Nanobody variants against YceD

The target was the large ribosomal RNA subunit accumulation protein YceD, from Gammaproteobacteria.

Target sequence: MSTPRALVHRVDFRRLATHQGRIEGRLDLVRLDRVAAETINAQAGDTPVDVDLVFREDAQRRVHVEGDIRTTLRLECQRCLNAFDHPMNVDVAGVVVGDDEAAANVPREHEPVLADGEMLDVHALVADELLLALPSVARCSRAECAAQYVDDDMPRRDVKNDEERNNPFAVLSQLKRDD

Starting nanobody, numbered sequentially along the chain: EVQLLESGGGLVQPGGSLRLSCAASGFTFDVRIMSWVRQAPGKGPEWVSGISGRRGDTYYADSVQGRFTISRDNSKNTLYLQMNSLRAEDTAVYYCARTRGFSPGLGPSLARIVSRGQGTLVTVSS

The two are predicted to dock like this:
């Protein structure tokens, strides 16, 4: 009961959406080769990835996957070069489709999640979401790092790029154009 | 359609408290992470706090750690922020937000806003 379940690897996503609706589990980061390659000290047993996903069908029979992923990745600070822990909580929101043609037909306000026919690879989904959530420039929050390593003093471009893409004031730019 | 409606802002003296609420609809609230993001006059958005879905794990920016408490009531689709020991630098518009992710202790890359409400103004002034 108190032991975390192993995360299921593959599911029939439409059947899940109509019946049970939920996946909860844990996997070891080292099982996600692509994510582990972006970290340091990825050892078996060291880095759990906790996943909670809900599948639901909407009125147009589209299957939505929603939930969150929690982990702590060990990254190298690009400013001071020391290792640091990077805790992450990642929101999952997508529409599961069985092939590329169906993915092209997903409305633009939704993110397609590509399955293989009827089967969704849940581990691949988790890996994809974690890779997308990685910071473009990894920097620790230690005060001595910030005080000691003030390179060009303008690292804001990488942070601004992420913030500009997700900046709530992108809407304000559109409003200025009198739409 | 996703809708987020913040309330509870106002004028308060330094050292005072406020509780913000956010009514949410149009998505599966109980499984999704939620965040509070604030924007002070003349500054960019700052991620303040986040909470995981069903697990309910809570996270805070260093600037508010120990003074603010995020919580949620999944049966009411409502997110809360209890703000205690308020300071002048907490003056900002506070937004209830869905973010693609968050990571405590990191800057704006954590605050990738997917959607947010119109915000509620908190003014901390003598």
């Amino acid at each position: 009961m108190s032991t975390p379940r192993a995360l299921v690897h593959r599911v029939d996503f439409r059947r899940l959406a109509t019946h049970q609706g939920r996946i909860e589990g844990r996997l070891d980061l080292v099982r996600l080769d692509r994510v582990a390659a972006e970290t340091i000290n990825a050892q078996a047993g060291d880095t759990p990835v906790d996943v909670d996903l809900v599948f639901r069908e909407d009125a147009q029979r589209r299957v939505h996957v929603e939930g969150d992923i929690r982990t702590t990745l060990r990254l190298e600070c690009q400013r001071c070069l020391n290792a640091f822990d990077h805790p992450m909580n990642v929101d999952v929101a997508g529409v599961v489709v069985g092939d590329d043609e169906a993915a092209a037909n997903v409305p633009r306000e939704h993110e397609p999640v590509l399955a293989d026919g009827e089967m969704l690879d849940v581990h691949a989904l988790v890996a994809d979401e974690l890779l997308l959530a990685l910071p473009s420039v990894a920097r620790c929050s230690r005060a001595e790092c910030a005080a000691q390593y003030v390179d060009d003093d303008m690292p804001r471009r990488d942070v601004k790029n992420d913030e500009e893409r997700n900046n709530p004031f992108a809407v304000l730019s559109q409003l200025k154009r009198d739409d | 359609e996703v809708q987020l409606l913040e309330s509870g802002g106002g004028l308060v003296q330094p050292g005072g408290s406020l509780r913000l609420s956010c009514a949410a609809s149009g998505f599966t609230f109980d499984v999704r992470i939620m965040s509070w993001v604030r924007q002070a006059p003349g500054k960019g958005p700052e991620w303040v706090s986040g909470i995981s879905g069903r697990r309910g794990d809570t996270y805070y920016a260093d600037s508010v750690q120990g003074r603010f408490t995020i919580s949620r009531d999944n049966s009411k689709n409502t997110l809360y922020l209890q703000m205690n020991s308020l300071r002048a630098e907490d003056t900002a518009v506070y937004y209830c937000a869905r973010t693609r992710g968050f990571s405590p202790g990191l800057g704006p890359s954590l605050a990738r806003i997917v959607s947010r409400g119109q915000g509620t103004l908190v003014t901390v002034s003598s």

All structures and effects described here were computed, and none was confirmed by experiment.

Carrying L106→G, the binder was predicted to bind better than the starting design. In CDR3, L106 had only grazed the target's H86 and R139, and G106 kept a marginal contact with H86 as the binder shifted. These contacts did not explain the gain, though glycine may have let the loop settle more comfortably. The variant became the parent, the design on which the next step was built.

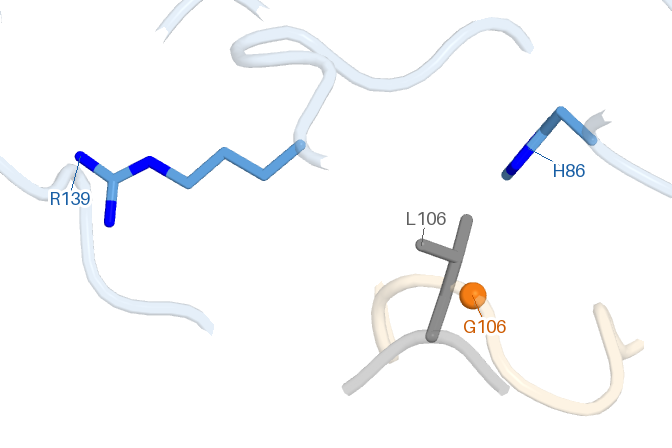
L106→G beside the target's H86 and R139, with the old side chain in gray, the new one in orange and target residues in blue. Dashes in these pictures mark polar contacts in a single prediction; the text counts only contacts that most of the models share.

In the R100→K variant, predicted recognition of the target was intact. This CDR3 residue made a backbone-to-backbone hydrogen bond with the target's D91 both before and after. Such a bond does not use the side chain, which probably explained why one positive residue could stand in for another. The parent was kept.

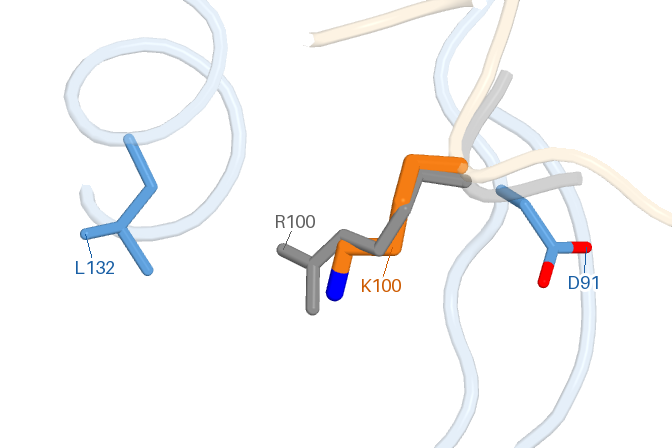
R100→K with the target's D91 and L132.

The I33→N + R55→Y variant seemed, in the prediction, to bind far less strongly than the parent. I33 in CDR1 had rested against the target's D68 and D91. R55 in CDR2 had formed a salt bridge with D68 while lying against the target's R70, a like charge. The variant could not be placed reliably, so its contacts were unknown. Losing the nonpolar packing, the charge pair or both could have been responsible, and neither mutation was retained.

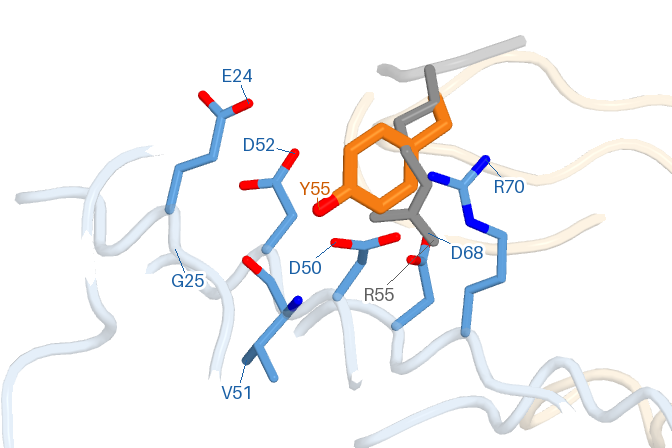
R55→Y, overlaid on the parent's pose, near the target's D50, D52, D68 and R70.

The CDR3 mutation S109→I in the binder weakened predicted binding. Serine had just brushed the target's P135, whereas isoleucine packed against it. However, the binder moved, and the backbone of its G53 lost a hydrogen bond to the target's D68. The added local contact may have cost a better fit elsewhere, and serine stayed.

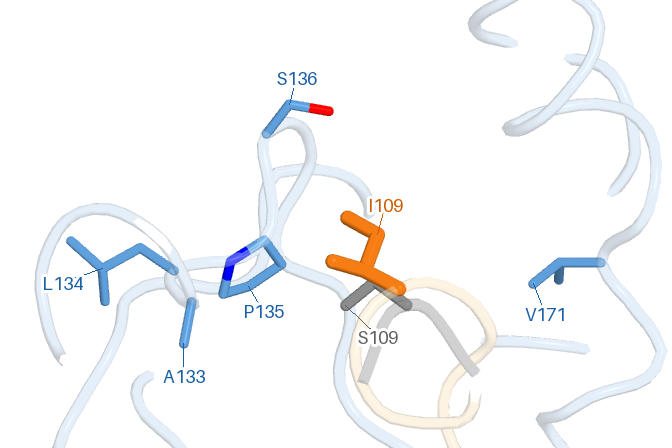
S109→I with the target's A133, L134, P135, S136 and V171.

With R32→K + S103→D, the binder was expected to bind far worse than the parent. R32 in CDR1 had formed salt bridges with the target's E66 and D91, but lysine only skimmed these and the nearby V92 and A93. In CDR3, D103 kept the serine's hydrogen bond to the target's H86 and packed against that residue, but lost the bond to the backbone of the target's P87. As the binder shifted, its I113 met the target's F169 and its G53 lost the bond to D68.

Arginine's broad charged group can span two acids more readily than lysine's, and serine can donate a hydrogen bond where a charged aspartate cannot. Either difference could have mattered, and the pair was dropped.

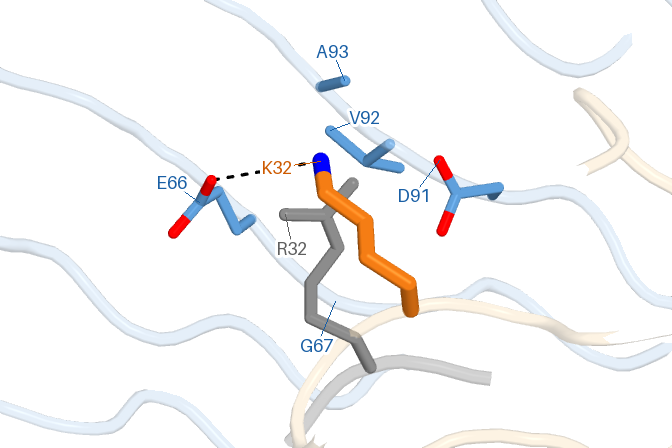
R32→K with the target's E66, D91, V92 and A93.

In the R55→K variant, modelled recognition of the target was about unchanged. Lysine gave up the salt bridge to the target's D68 and, in a shifted pose, hardly reached the target's R70. Losing an attraction may have been offset by easing the repulsion between two positive side chains. The parent retained R55.

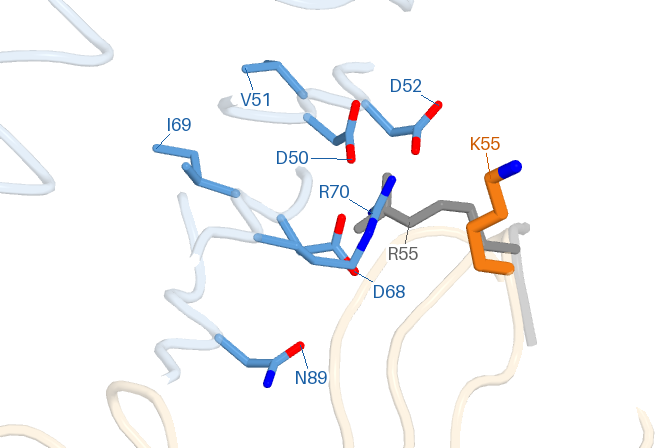
R55→K among the target's D50, D52, D68, R70 and N89.

It appeared from the prediction that the G101→W variant bound more strongly than the parent. This CDR3 glycine had made only glancing contact with the target's N89, V90 and D91. Tryptophan packed against the target's V90, in a strand, and A133, in a helix. The pose adjusted, so that the binder's Y59 gained a hydrogen bond to N89 while its L110 stopped packing against the target's M88 and A133. Covering nonpolar surface with a large ring probably outweighed that loss, and the variant became the parent.

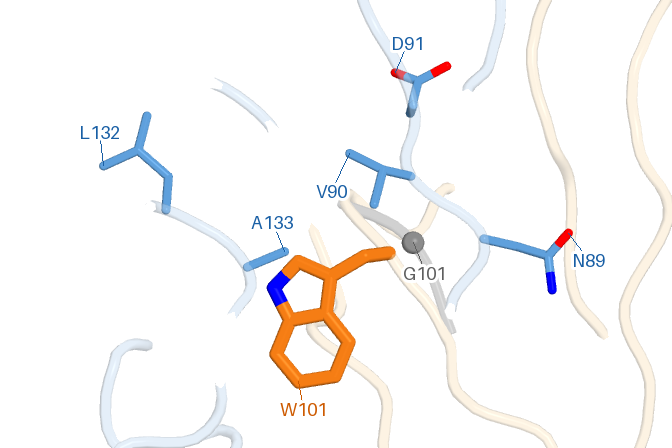
G101→W with the target's N89, V90, D91, L132 and A133.

The paired mutations D57→W + F102→T in the binder greatly weakened computed binding. D57 in CDR2 had formed a salt bridge with the target's R70. F102 in CDR3 had lain against the target's N89 and shared a backbone hydrogen bond with it. No dependable pose emerged for the variant. A complementary charge and an aromatic ring had been removed together, so this step could not divide the blame, and the parent stood.

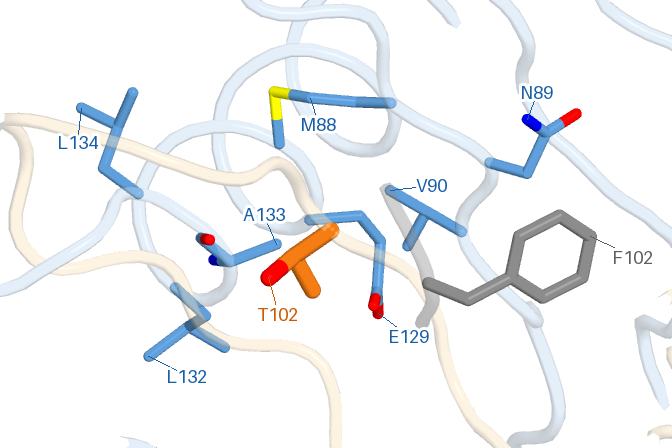
F102→T, overlaid on the parent's pose, near the target's M88, N89, V90 and A133.

Carrying R100→K, now alongside W101, the binder was predicted to bind like the parent. The backbone pairing with the target's D91 survived a shift in pose, and lysine added a hydrogen bond to the D91 backbone and a salt bridge to the target's E129. These brought no clear benefit, perhaps because charged groups must shed water to pair. The parent was again unchanged.

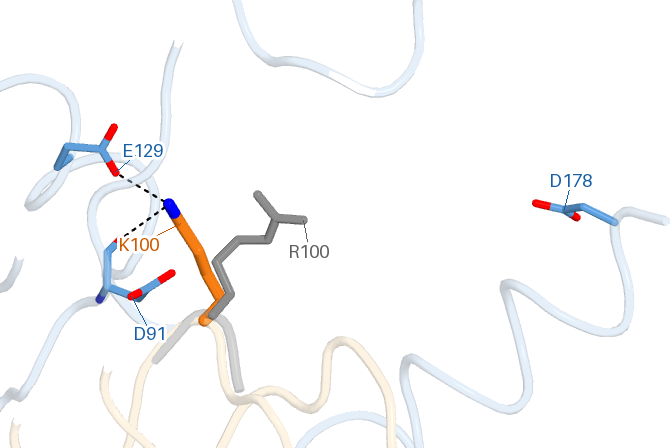
R100→K with the target's D91, E129 and D178.

In the T28→Y variant, predicted recognition of the target was far poorer. T28 in CDR1 had packed against the target's R56 and E66 and hydrogen-bonded to E66. With tyrosine, the complex had no trustworthy arrangement. The phenol ring may have failed to replace the threonine's interactions, but there were no new contacts to check this against. The mutation was discarded.

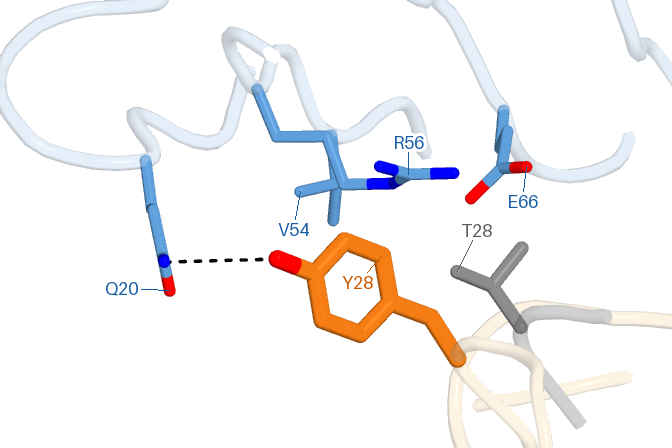
T28→Y with the target's Q20, V54, R56 and E66.

The T28→W + R100→K variant seemed, as modelled, to bind more strongly than the parent. W28 lost the threonine's hydrogen bond but spread across the target's R56, D58, H64 and E66. K100 again bonded to the backbone of the target's D91 and paired with E129. In the shifted pose, the binder's D30 gained a salt bridge to R56, its V31 packed against the target's V54, and its I33 made a backbone hydrogen bond to D91.

Because R100→K alone had been neutral on the same parent, tryptophan was the likely source of the gain, although it may have needed the lysine. Given the result with tyrosine, aromatic character was not enough, and the broader indole may have fitted this strand surface in a way the phenol could not. Both mutations entered the new parent.

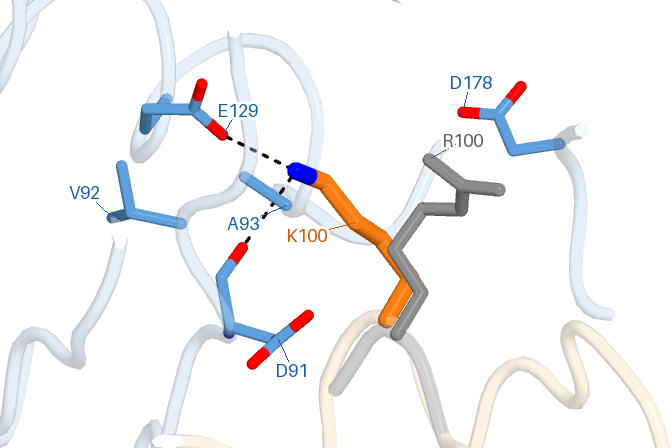
R100→K with the target's D91, V92, A93, E129 and D178.

The double mutation R54→N + S109→Y in the binder weakened predicted binding. In CDR2, asparagine kept the packing against the target's R22, removed the like-charge pairing with it, and hydrogen-bonded to the target's D52. S109 had scarcely reached the target's V171, whereas tyrosine packed against F169. The binder moved, and its I33 lost the backbone bond to D91. As with S109→I, bulk at position 109 may have disturbed the wider fit, but the two mutations were not separated. Neither was kept.

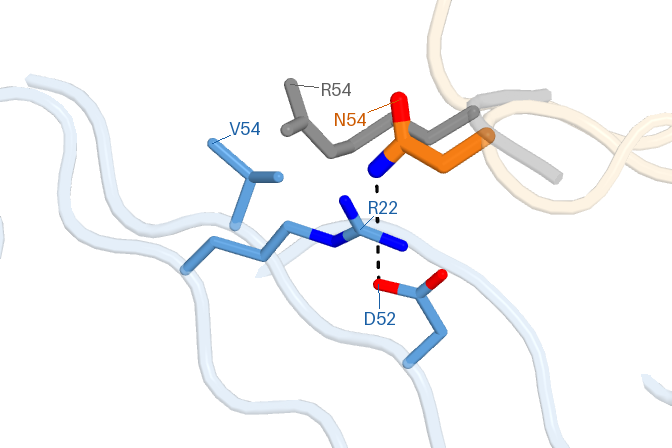
R54→N in the binder, with the target's R22, D52 and V54.

Bearing R54→Y, the binder was expected to bind much like the parent. Tyrosine still lay against the target's R22, without the charge repulsion, and also packed against the target's V54 and hydrogen-bonded to its R56. The binder's I33 lost its backbone bond to D91, which may have cancelled those gains. The parent kept its arginine.

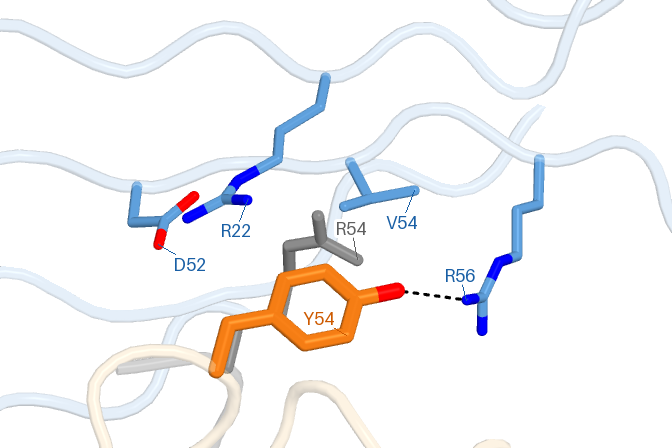
R54→Y in the binder, with the target's R22, D52, V54 and R56.

In the V31→T variant, computed recognition of the target was preserved. Threonine, close to valine in shape, maintained this CDR1 position's packing against the target's V54 and E66 as the pose shifted, and added hydrogen bonds to the target's R56 and E66. Those bonds may simply have replaced bonds to water. Valine remained in the parent.

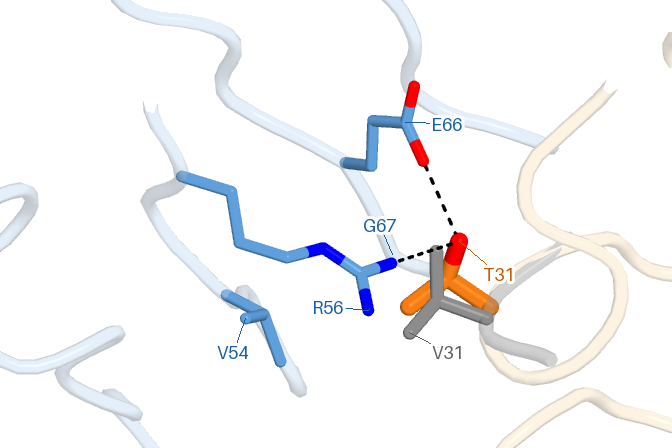
V31→T with the target's V54, R56, E66 and G67.

The F102→T variant appeared in the prediction to bind far less strongly than the parent. Phenylalanine's packing and backbone hydrogen bond with the target's N89 gave way to faint contacts with M88 and N89. The binder shifted, bringing its I33 against N89 and its R55 against the target's R70, while its R32 lost packing against E66. The ring probably helped hold CDR3 where its backbone could pair with the target strand. This mutation might also have accounted for the earlier loss with D57→W, whose own effect remained unknown. F102 was retained.

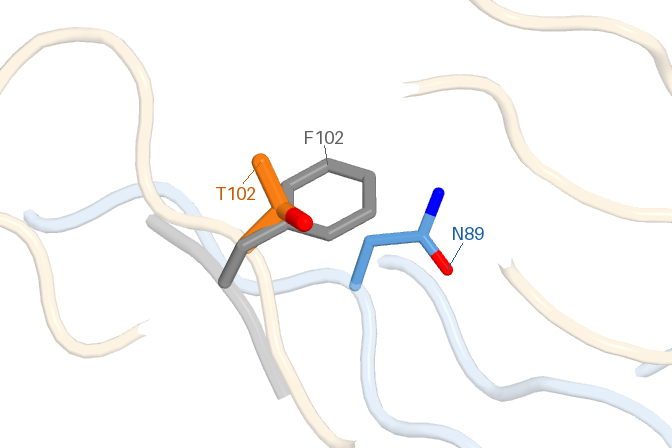
F102→T beside the target's N89.

The best design of the series carried T28→W + R100→K + G101→W + L106→G. It was predicted to bind far better than the starting nanobody, with a confidently modelled interface.

Its sequence: EVQLLESGGGLVQPGGSLRLSCAASGFWFDVRIMSWVRQAPGKGPEWVSGISGRRGDTYYADSVQGRFTISRDNSKNTLYLQMNSLRAEDTAVYYCARTKWFSPGGGPSLARIVSRGQGTLVTVSS

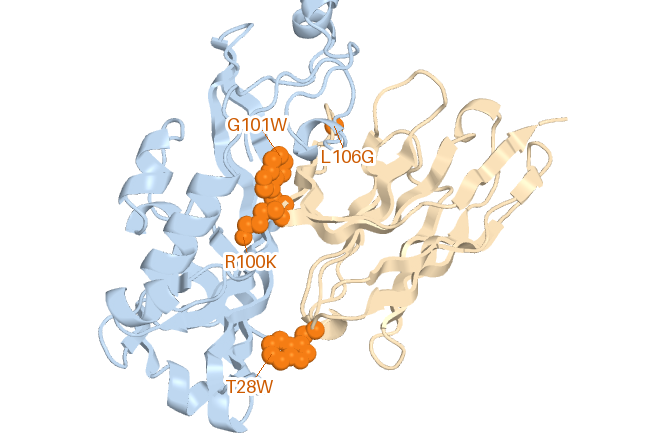
The whole final complex, with the target in pale blue, the binder in pale orange and the side chains that differ from the start as orange spheres.

Overall, the predictions favored a binder that covered YceD's strands with well-placed aromatic side chains and paired its CDR3 backbone with the target's N89 and D91. In the binder, that meant tryptophan at 28 over the target's R56, D58, H64 and E66, tryptophan at 101 against V90 and A133, phenylalanine at 102 against N89, and glycine rather than leucine at 106. Around these, the binder's R32 paired with the target's E66 and D91, its I33 packed against D68 and D91, its D57 paired with R70, and its S103 bonded to H86 and P87. Those four looked worth preserving, although each was changed only in a double mutant.

The predictions tolerated arginine or lysine at binder positions 55 and 100, arginine or tyrosine at 54, and valine or threonine at 31. They disfavored tyrosine at 28, threonine at 102 and, with less certainty, bulky side chains in general at 109. An extra hydrogen bond or salt bridge was not in itself enough to improve predicted binding.